The target was the general stress protein FMN-binding split barrel domain-containing protein from Actinomycetes.

Target sequence: MLITPALLDTALRIVRSHGVGFLATTDECGAPRVRPVQHLAVEDDATIWFATSPRSRKALDLRARPEVSYSVEDRPAVAYATLYARAETVDSEAESSARWDETLRPFFPAGPTGGDFLLVRLVPHRVEVLDFSAGVHPEPYGLVPAISVLRGAGSGPSQAGKSKL

Starting minibinder sequence: SKPPWVTGDDAIEMLAFLIDASDKAGDTEQASALRDMADVLKGKKDQKEKDRIVDRAIDELADIAADPENTPEERQAGSDVWTALVSIFG

Here is the predicted structure of the unmutated complex.
């Protein structure tokens, strides 16, 4: 059994309660690289949106190796969520313009189509949650995060008889 | 009401606060670096200067955030602007 509706809701609460997460990408040698990222939007399916320079190391990493993870901690709740996701760059000028917020202009003075603004979405396929304030710390030990598969890598259907892990 | 991230206008406002604090503390190098960063965000610097200005600002903002003699509000503003710059440029 997947703990999918409650677990996804808990992950969304954690991600939505803080404007910053840590994005882990993979460098050209296979080593992890991690930095803070401001997520601009979080959708109900846990898709994450952020903006960055196309010249940033994170942009170069995720274009070449799009499997990433994104973690948000809610320290007062003694909680965190990690989204395992495929990063997708938004190459459409129409979509970039549609998601542009003028409050971003000081960071990207050439605007949404000027070539210094890269919009990225993280499409999660798995989530892990540990949340002591909400009782999400699976027995018997309470230290292994609860895990939910949101969709398969190929978006294939989930099947009867799934493991509860 | 504002989004949960540090907007460009938020960053300009926070920098103005930190510039004033740096001036009052007599830290002219810090104030200068933060002024240059605010000018970048206001579109007053050309692209060739931008990378150097961002690098200096990141260093000064980290110092502000880490210095226990700064007020909690100053440290938070330093951390918030630092995080926004890293999110965009790092």
């Amino acid at each position: 059994m997947l703990i999918t509706p409650a677990l996804l809701d808990t992950a969304l609460r954690i991600v939505r309660s803080h404007g910053v997460g840590f994005l882990a990408t993979t460098d050209e040698c296979g080593a992890p690289r991690v930095r803070p990222v401001q997520h601009l939007a979080v959708e109900d399916d846990a898709t994450i949106w952020f903006a960055t320079s196309p010249r940033s190391r994170k942009a170069l990493d995720l274009r070449a190796r799009p499997e990433v993870s994104y973690s948000v901690e809610d320290r007062p709740a003694v909680a965190y969520a990690t989204l395992y996701a495929r990063a997708e760059t938004v190459d459409s000028e129409a979509e970039s313009s549609a998601r542009w917020d003028e409050t971003l202009r000081p960071f990207f003075p050439a605007g949404p189509t000027g070539g210094d603004f890269l919009l990225v979405r993280l499409v999660p396929h798995r989530v892990e949650v540990l949340d002591f304030s909400a009782g999400v710390h699976p027995e018997p030990y309470g230290l292994v995060p609860a895990i939910s598969v949101l969709r398969g890598a190929g978006s294939g259907p989930s099947q009867a008889g799934k493991s509860k892990l | 009401s504002k989004p949960p991230w540090v907007t460009g206008d938020d960053a300009i406002e926070m920098l103005a606060f930190l510039i004033d604090a740096s001036d009052k503390a007599g830290d002219t190098e810090q104030a200068s670096a933060l002024r240059d960063m605010a000018d970048v965000l206001k579109g007053k610097k050309d692209q060739k200067e931008k990378d150097r200005i961002v690098d200096r600002a990141i260093d000064e903002l980290a110092d502000i955030a880490a210095d226990p003699e700064n007020t909690p509000e100053e440290r938070q503003a330093g951390s918030d602007v630092w995080t926004a710059l890293v999110s965009i440029f790092g």

All structures and binding outcomes were computational predictions, not measurements.

Following K50→I + I88→S in the first round, predicted binding to the target was reduced. Binder I88, in helix 4, had rested against target F107 and F108 while its backbone hydrogen-bonded to target T52 and S53. Serine kept only the F107 and S53 contacts, and binder A11, I12 and G90 also lost interactions, although binder F89 gained one. Position 50 was peripheral with either side chain, so the loss of nonpolar bulk at 88 seemed the likelier cause. The starting design remained the incumbent.

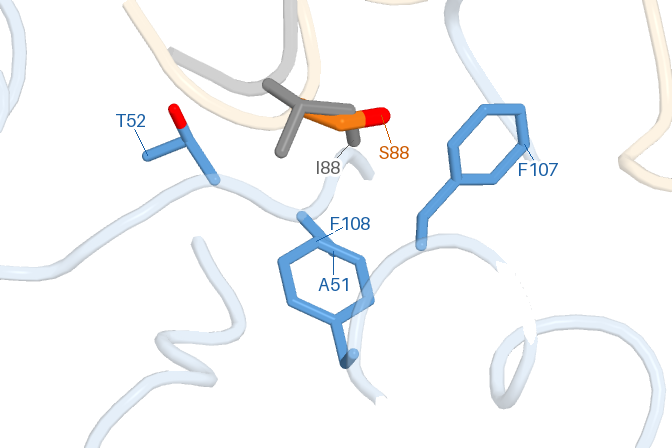
Binder I88→S, with the old side chain in gray, the new one in orange, and target A51, T52, F107 and F108 in blue. These views use one predicted model apiece and draw its polar contacts as dashes; the text goes by what most predictions agree on, which may be fewer bonds.

In round 2, G8→I sharply reduced modelled binding. Binder G8, in helix 1, had formed a main-chain hydrogen bond with target T103, and the variant could not be placed reliably on the target. A branched side chain probably did not fit where the two backbones came so close.

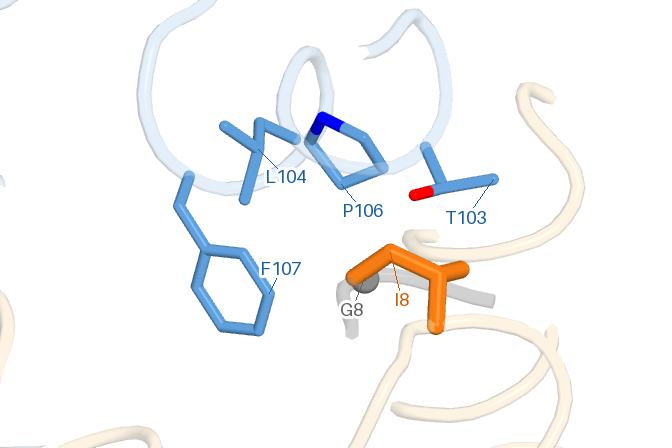
Binder G8→I beside target T103, L104, P106 and F107.

With V40→M in round 3, the binder was predicted to hold the target about as firmly as before. Binder V40, in helix 2, had only grazed target P106, and methionine found no lasting contact. The position appeared to contribute little, and the substitution was not kept.

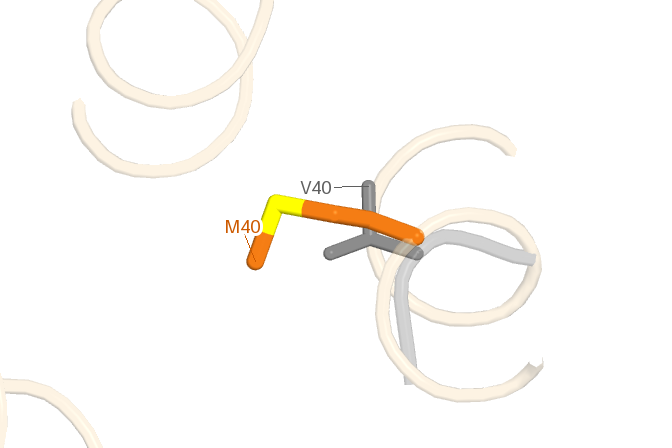
Binder V40→M, with no target residue near enough to be drawn.

Once P4→M + W5→Y was introduced in round 4, binding was expected to increase relative to the incumbent. In the binder's N-terminal loop, P4 had merely brushed target G19, whereas methionine lay against both H18 and G19. Tyrosine preserved the packing of binder W5 on target Q38 and L40. The fuller contact at position 4 offered one explanation, but neither substitution was tested alone. This variant became the incumbent.

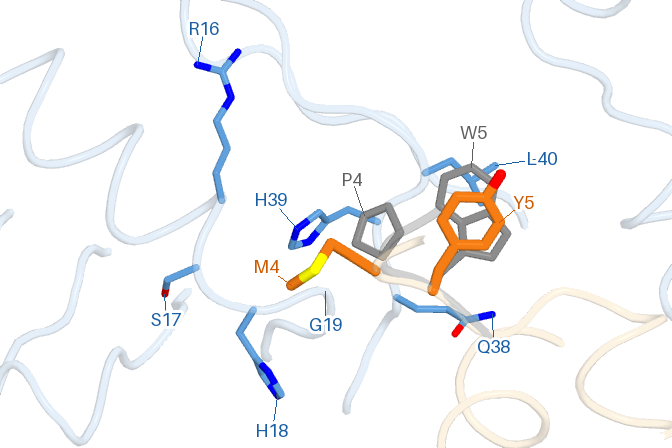
Binder P4→M + W5→Y near target H18, G19, Q38 and L40.

In round 5, W82→Y + I88→K made the binder's computed binding far worse. Binder W82, in helix 4, had leaned on target P36, a contact that the smaller tyrosine did not sustain. K88 retained the isoleucine's contacts and added others, including a salt bridge to target D116 and a hydrogen bond to the backbone of target F107. These gains may have been outweighed by the lost proline packing, by the cost of placing a charge against two phenylalanines, or by both.

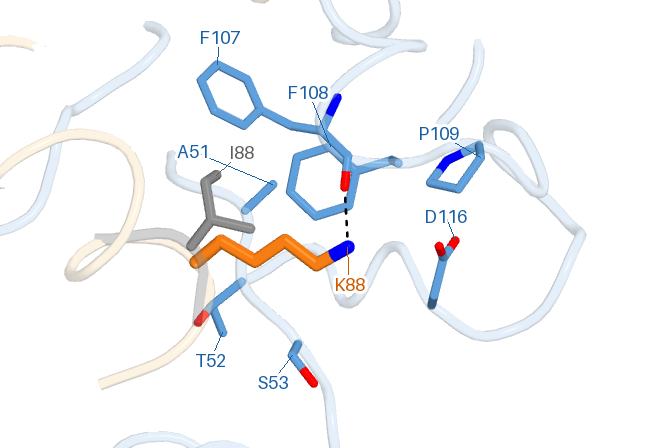
Binder I88→K among target T52, S53, F107, F108 and D116.

K50→R, in round 6, was likely a wash for predicted binding. The lysine in binder helix 3 had skimmed target F107 and P109, while arginine settled against P109 and formed a salt bridge with target D116. The added contacts brought no evident benefit, perhaps because ion pairs at an interface rim compete with water. The incumbent kept K50.

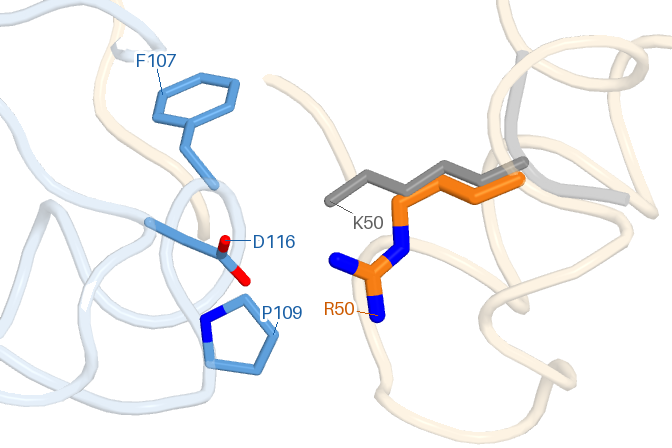
Binder K50→R with target F107, P109 and D116.

Following L41→V + S87→E in round 7, predicted binding was greatly reduced, and no dependable bound arrangement emerged. Binder L41, in helix 2, had covered target P106 and F107. Binder S87, in helix 4, had sat against target V37 and hydrogen-bonded to the backbone of target Q38. Valine may have been too short for the first site, or glutamate too large and charged for the second; the two effects could not be separated.

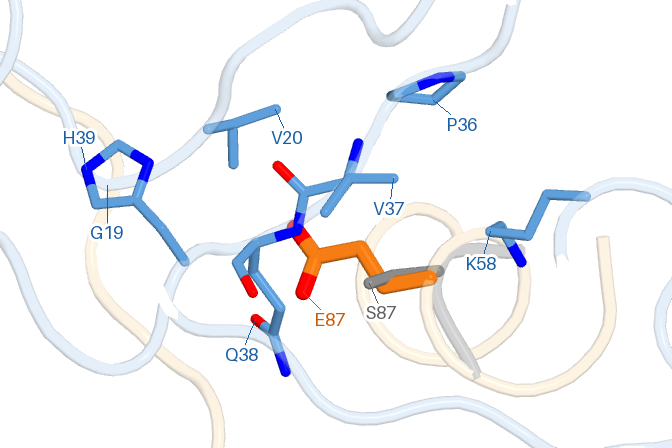
Binder S87→E, superimposed on the earlier design's pose, near target P36, V37, Q38 and K58.

In round 8, F89→S reduced modelled binding. Binder F89, at the end of helix 4, had made only glancing contact with target S53, S56 and F107, and serine was similarly marginal beside target S56 and K58. However, the neighbouring binder G90 lost its main-chain hydrogen bond to target R57, suggesting that the ring helped position the binder's C-terminus.

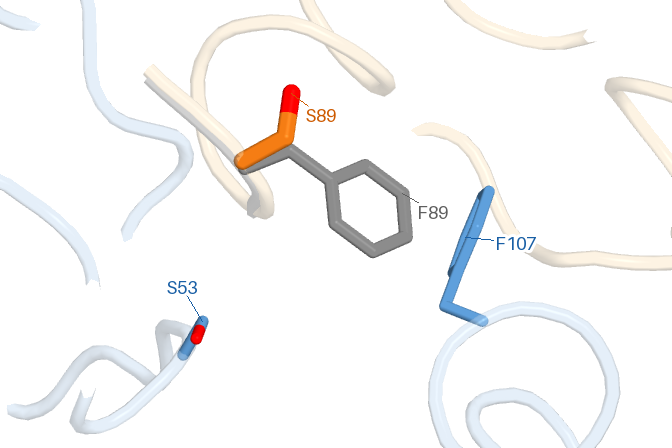
Binder F89→S next to target S53 and F107.

With G90→I in round 9, the binder was predicted to hold the target more firmly. The terminal residue kept its main-chain hydrogen bond to target R57, and binder F89 now packed against target F107. Because isoleucine added no contact of its own, it may have acted by restricting a flexible terminus and seating the adjacent ring. The substitution joined M4 and Y5 in the incumbent.

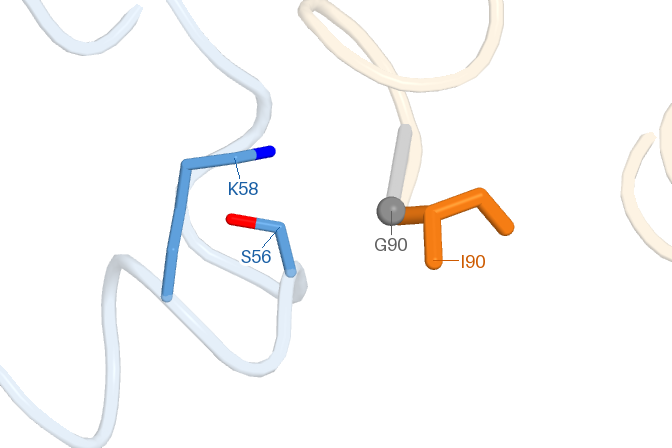
Binder G90→I alongside target S56 and K58.

For the A11→L + I88→N variant of round 10, binding was expected to fall well below that of the incumbent. Leucine in binder helix 1 met target F107, as alanine had. N88 still reached target F107 and F108 but lost the backbone hydrogen bond to target T52, and binder I12 came away from target P106. The result again fitted a preference for a nonpolar residue at 88, although crowding by L11 could also have contributed.

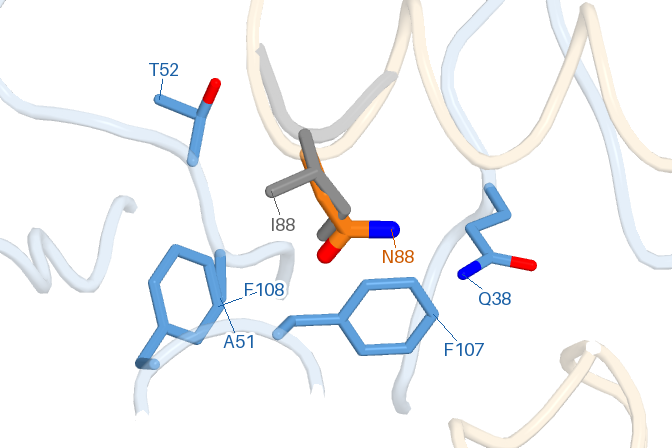
Binder I88→N among target Q38, T52, F107 and F108.

In round 11, D51→H + S87→N made the design bind worse in the model. Histidine removed the salt bridge between D51, in binder helix 3, and target R55. N87 kept the serine's interactions and added packing on target Q38 and a hydrogen bond to the backbone of target A51, but binder F89 lost its hold on target F107. Either the missing ion pair or a shift of helix 4 around the larger asparagine could have been responsible.

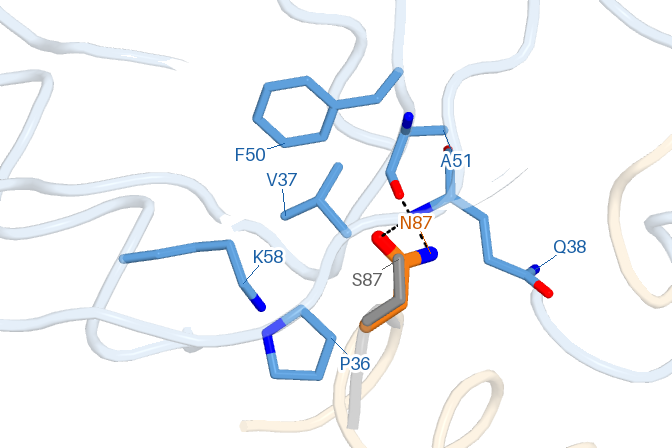
Binder S87→N beside target V37, Q38, A51 and K58.

A11→V + F89→L, in round 12, was likely a major setback for predicted binding. Binder V11 maintained contact with target F107, whereas L89 gave up the phenylalanine's packing on that residue and only brushed target S53 and S56. This agreed with the value of an aromatic ring at 89 inferred in round 8, though a β-branched valine in helix 1 may have added to the penalty.

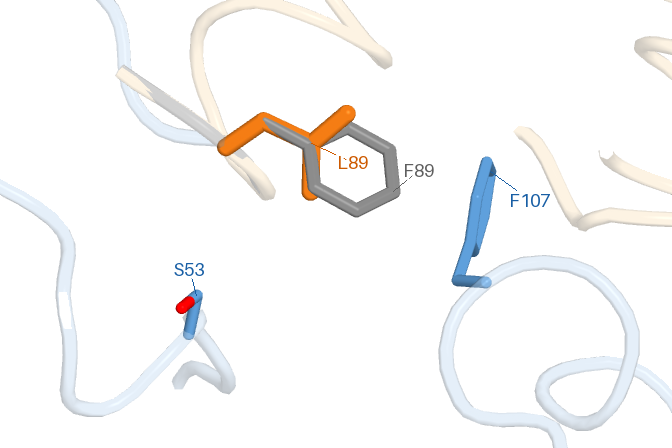
Binder F89→L with target S53 and F107.

Following W82→V + S87→H in round 13, computed binding was severely reduced, and the binder's placement on the target became uncertain. One substitution removed the broad ring that had covered target P36, and the other put a bulky ring where serine had approached the backbone of target Q38. Either could plausibly have unseated helix 4.

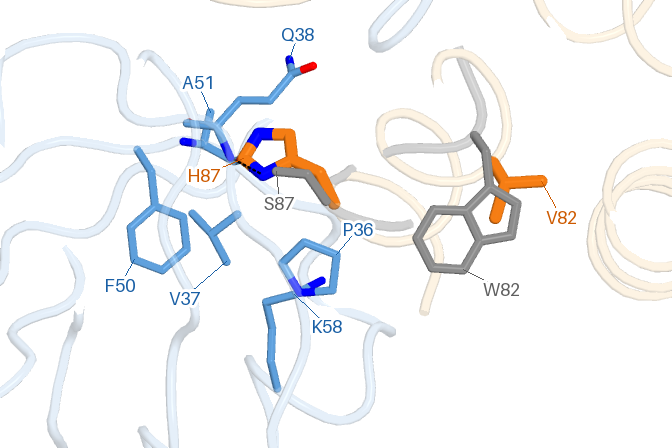
Binder W82→V + S87→H near target P36, V37, Q38 and K58.

In round 14, M4→N + T83→F reduced predicted binding. Binder position 4 exchanged packing on target H18 for a hydrogen bond to the backbone of target R16. In helix 4, F83 touched target P36 as well as the threonine's partner V20, while binder F89 slipped off target F107. The larger residue may have disturbed the helix, but this pairing did not show which substitution was costly.

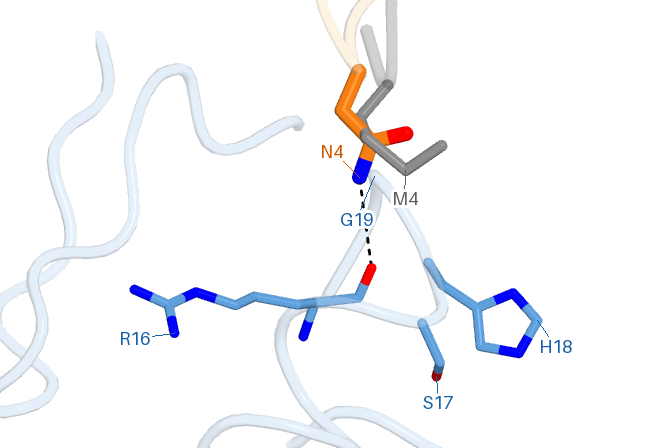
Binder M4→N beside target R16, S17, H18 and G19.

With G8→A + L41→E in round 15, the modelled binder held the target much less firmly. Binder A8 preserved the main-chain bond to target T103 and made new contact with target L104, P106 and F107. E41 lay against target P109 instead of the leucine's partners P106 and F107, and binder F89 also lost F107. Replacing leucine with a carboxylate at this nonpolar patch was a plausible cause, although even a methyl group at position 8 might have caused crowding.

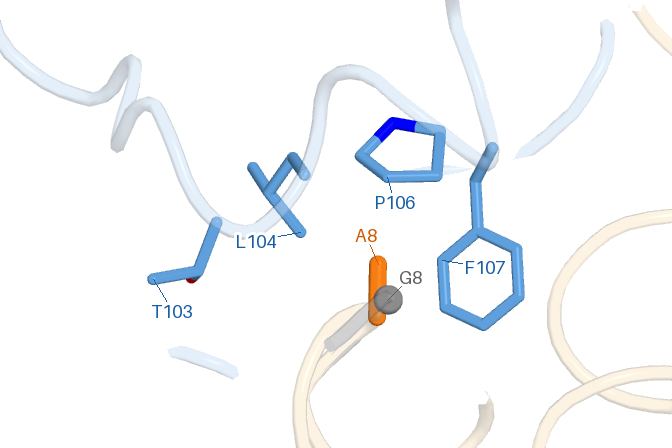
Binder G8→A with target T103, L104, P106 and F107.

Once D51→A was made in round 16, binding was expected to stay about level with the incumbent. Alanine abolished the salt bridge to target R55 and formed no persistent contact in its place. That ion pair therefore appeared dispensable, which pointed toward S87→N as the liability in round 11 without excluding an effect specific to histidine. The incumbent retained D51.

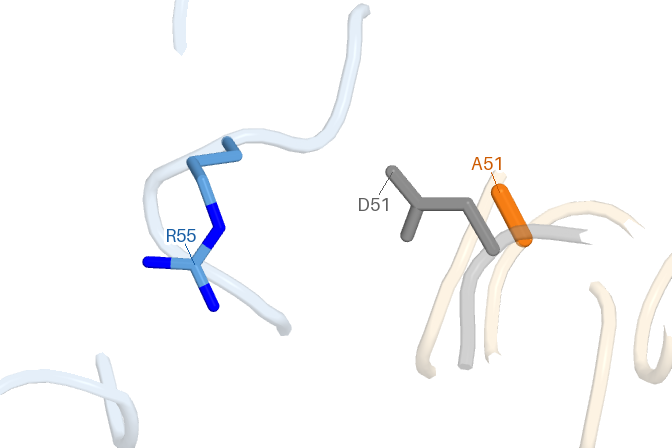
Binder D51→A next to target R55.

In round 17, M4→N + I19→V made the design bind better in the prediction. Binder N4 only skirted target R16, H18 and G19, where methionine had packed against H18, and position 19 in binder helix 1 had no stable target contact before or after. Elsewhere, binder Y5 gained a hydrogen bond to target T103, and binder T83 gained packing on target P36. Contacts at the substituted sites did not explain the improvement, but the result cast more suspicion on T83→F in round 14. Both substitutions entered the incumbent.

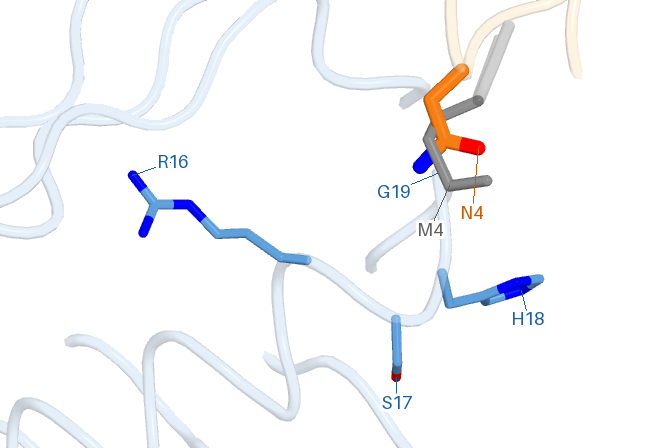
Binder M4→N near target R16, S17, H18 and G19.

P3→K, in round 18, likely made little difference to predicted binding. The proline in the binder's N-terminal loop had no consistent partner, and lysine formed a salt bridge with target D101. As in round 6, an added peripheral ion pair brought no clear advantage, and it was not carried forward.

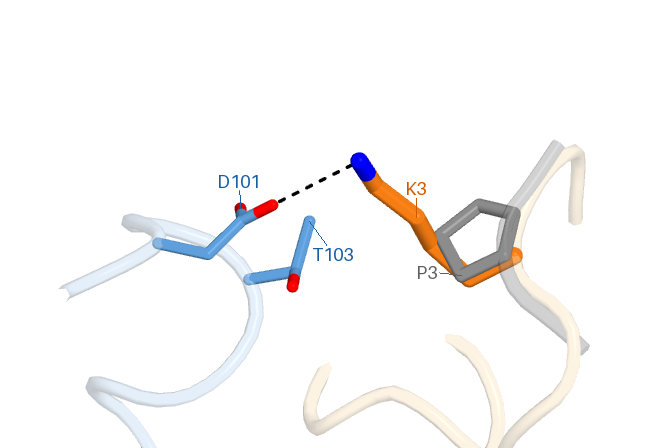
Binder P3→K with target D101 and T103.

The best design overall was the incumbent from round 17, which differed from the start by P4→N + W5→Y + I19→V + G90→I. Its predicted binding was far better than that of the starting design, and its interface was modelled with confidence.

Final sequence: SKPNYVTGDDAIEMLAFLVDASDKAGDTEQASALRDMADVLKGKKDQKEKDRIVDRAIDELADIAADPENTPEERQAGSDVWTALVSIFI

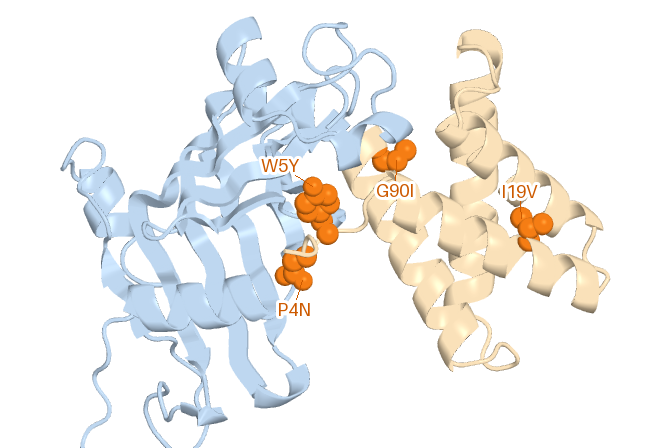
The final complex, with the target in pale blue, the binder in pale orange and the side chains that differ from the start as orange spheres.

Taken together, the predictions favored a binder that covered target P106, F107 and F108 with nonpolar side chains, here A11, I12, L41, I88 and an aromatic F89, and laid W82 against target P36. They also favored small residues where the binder approached the target backbone: glycine at 8 beside target T103, and serine at 87 beside target Q38. At the termini, the preferred design had an aromatic residue at 5 against target Q38 and L40, and isoleucine rather than glycine at 90, the only gain traced to a single substitution.

The changes to avoid in the binder, according to these models, were bulk at 8 or 87, polar or charged residues at 88, loss of the ring at 89, replacement of L41 or W82, and enlargement of A11 or T83. Only G8→I and F89→S were isolated among these, so the rest remained inferences from paired substitutions. Salt bridges to target R55, D101 or D116 could be removed or added at the rim with little predicted effect. The models instead favored well-fitted nonpolar packing around intact backbone hydrogen bonds.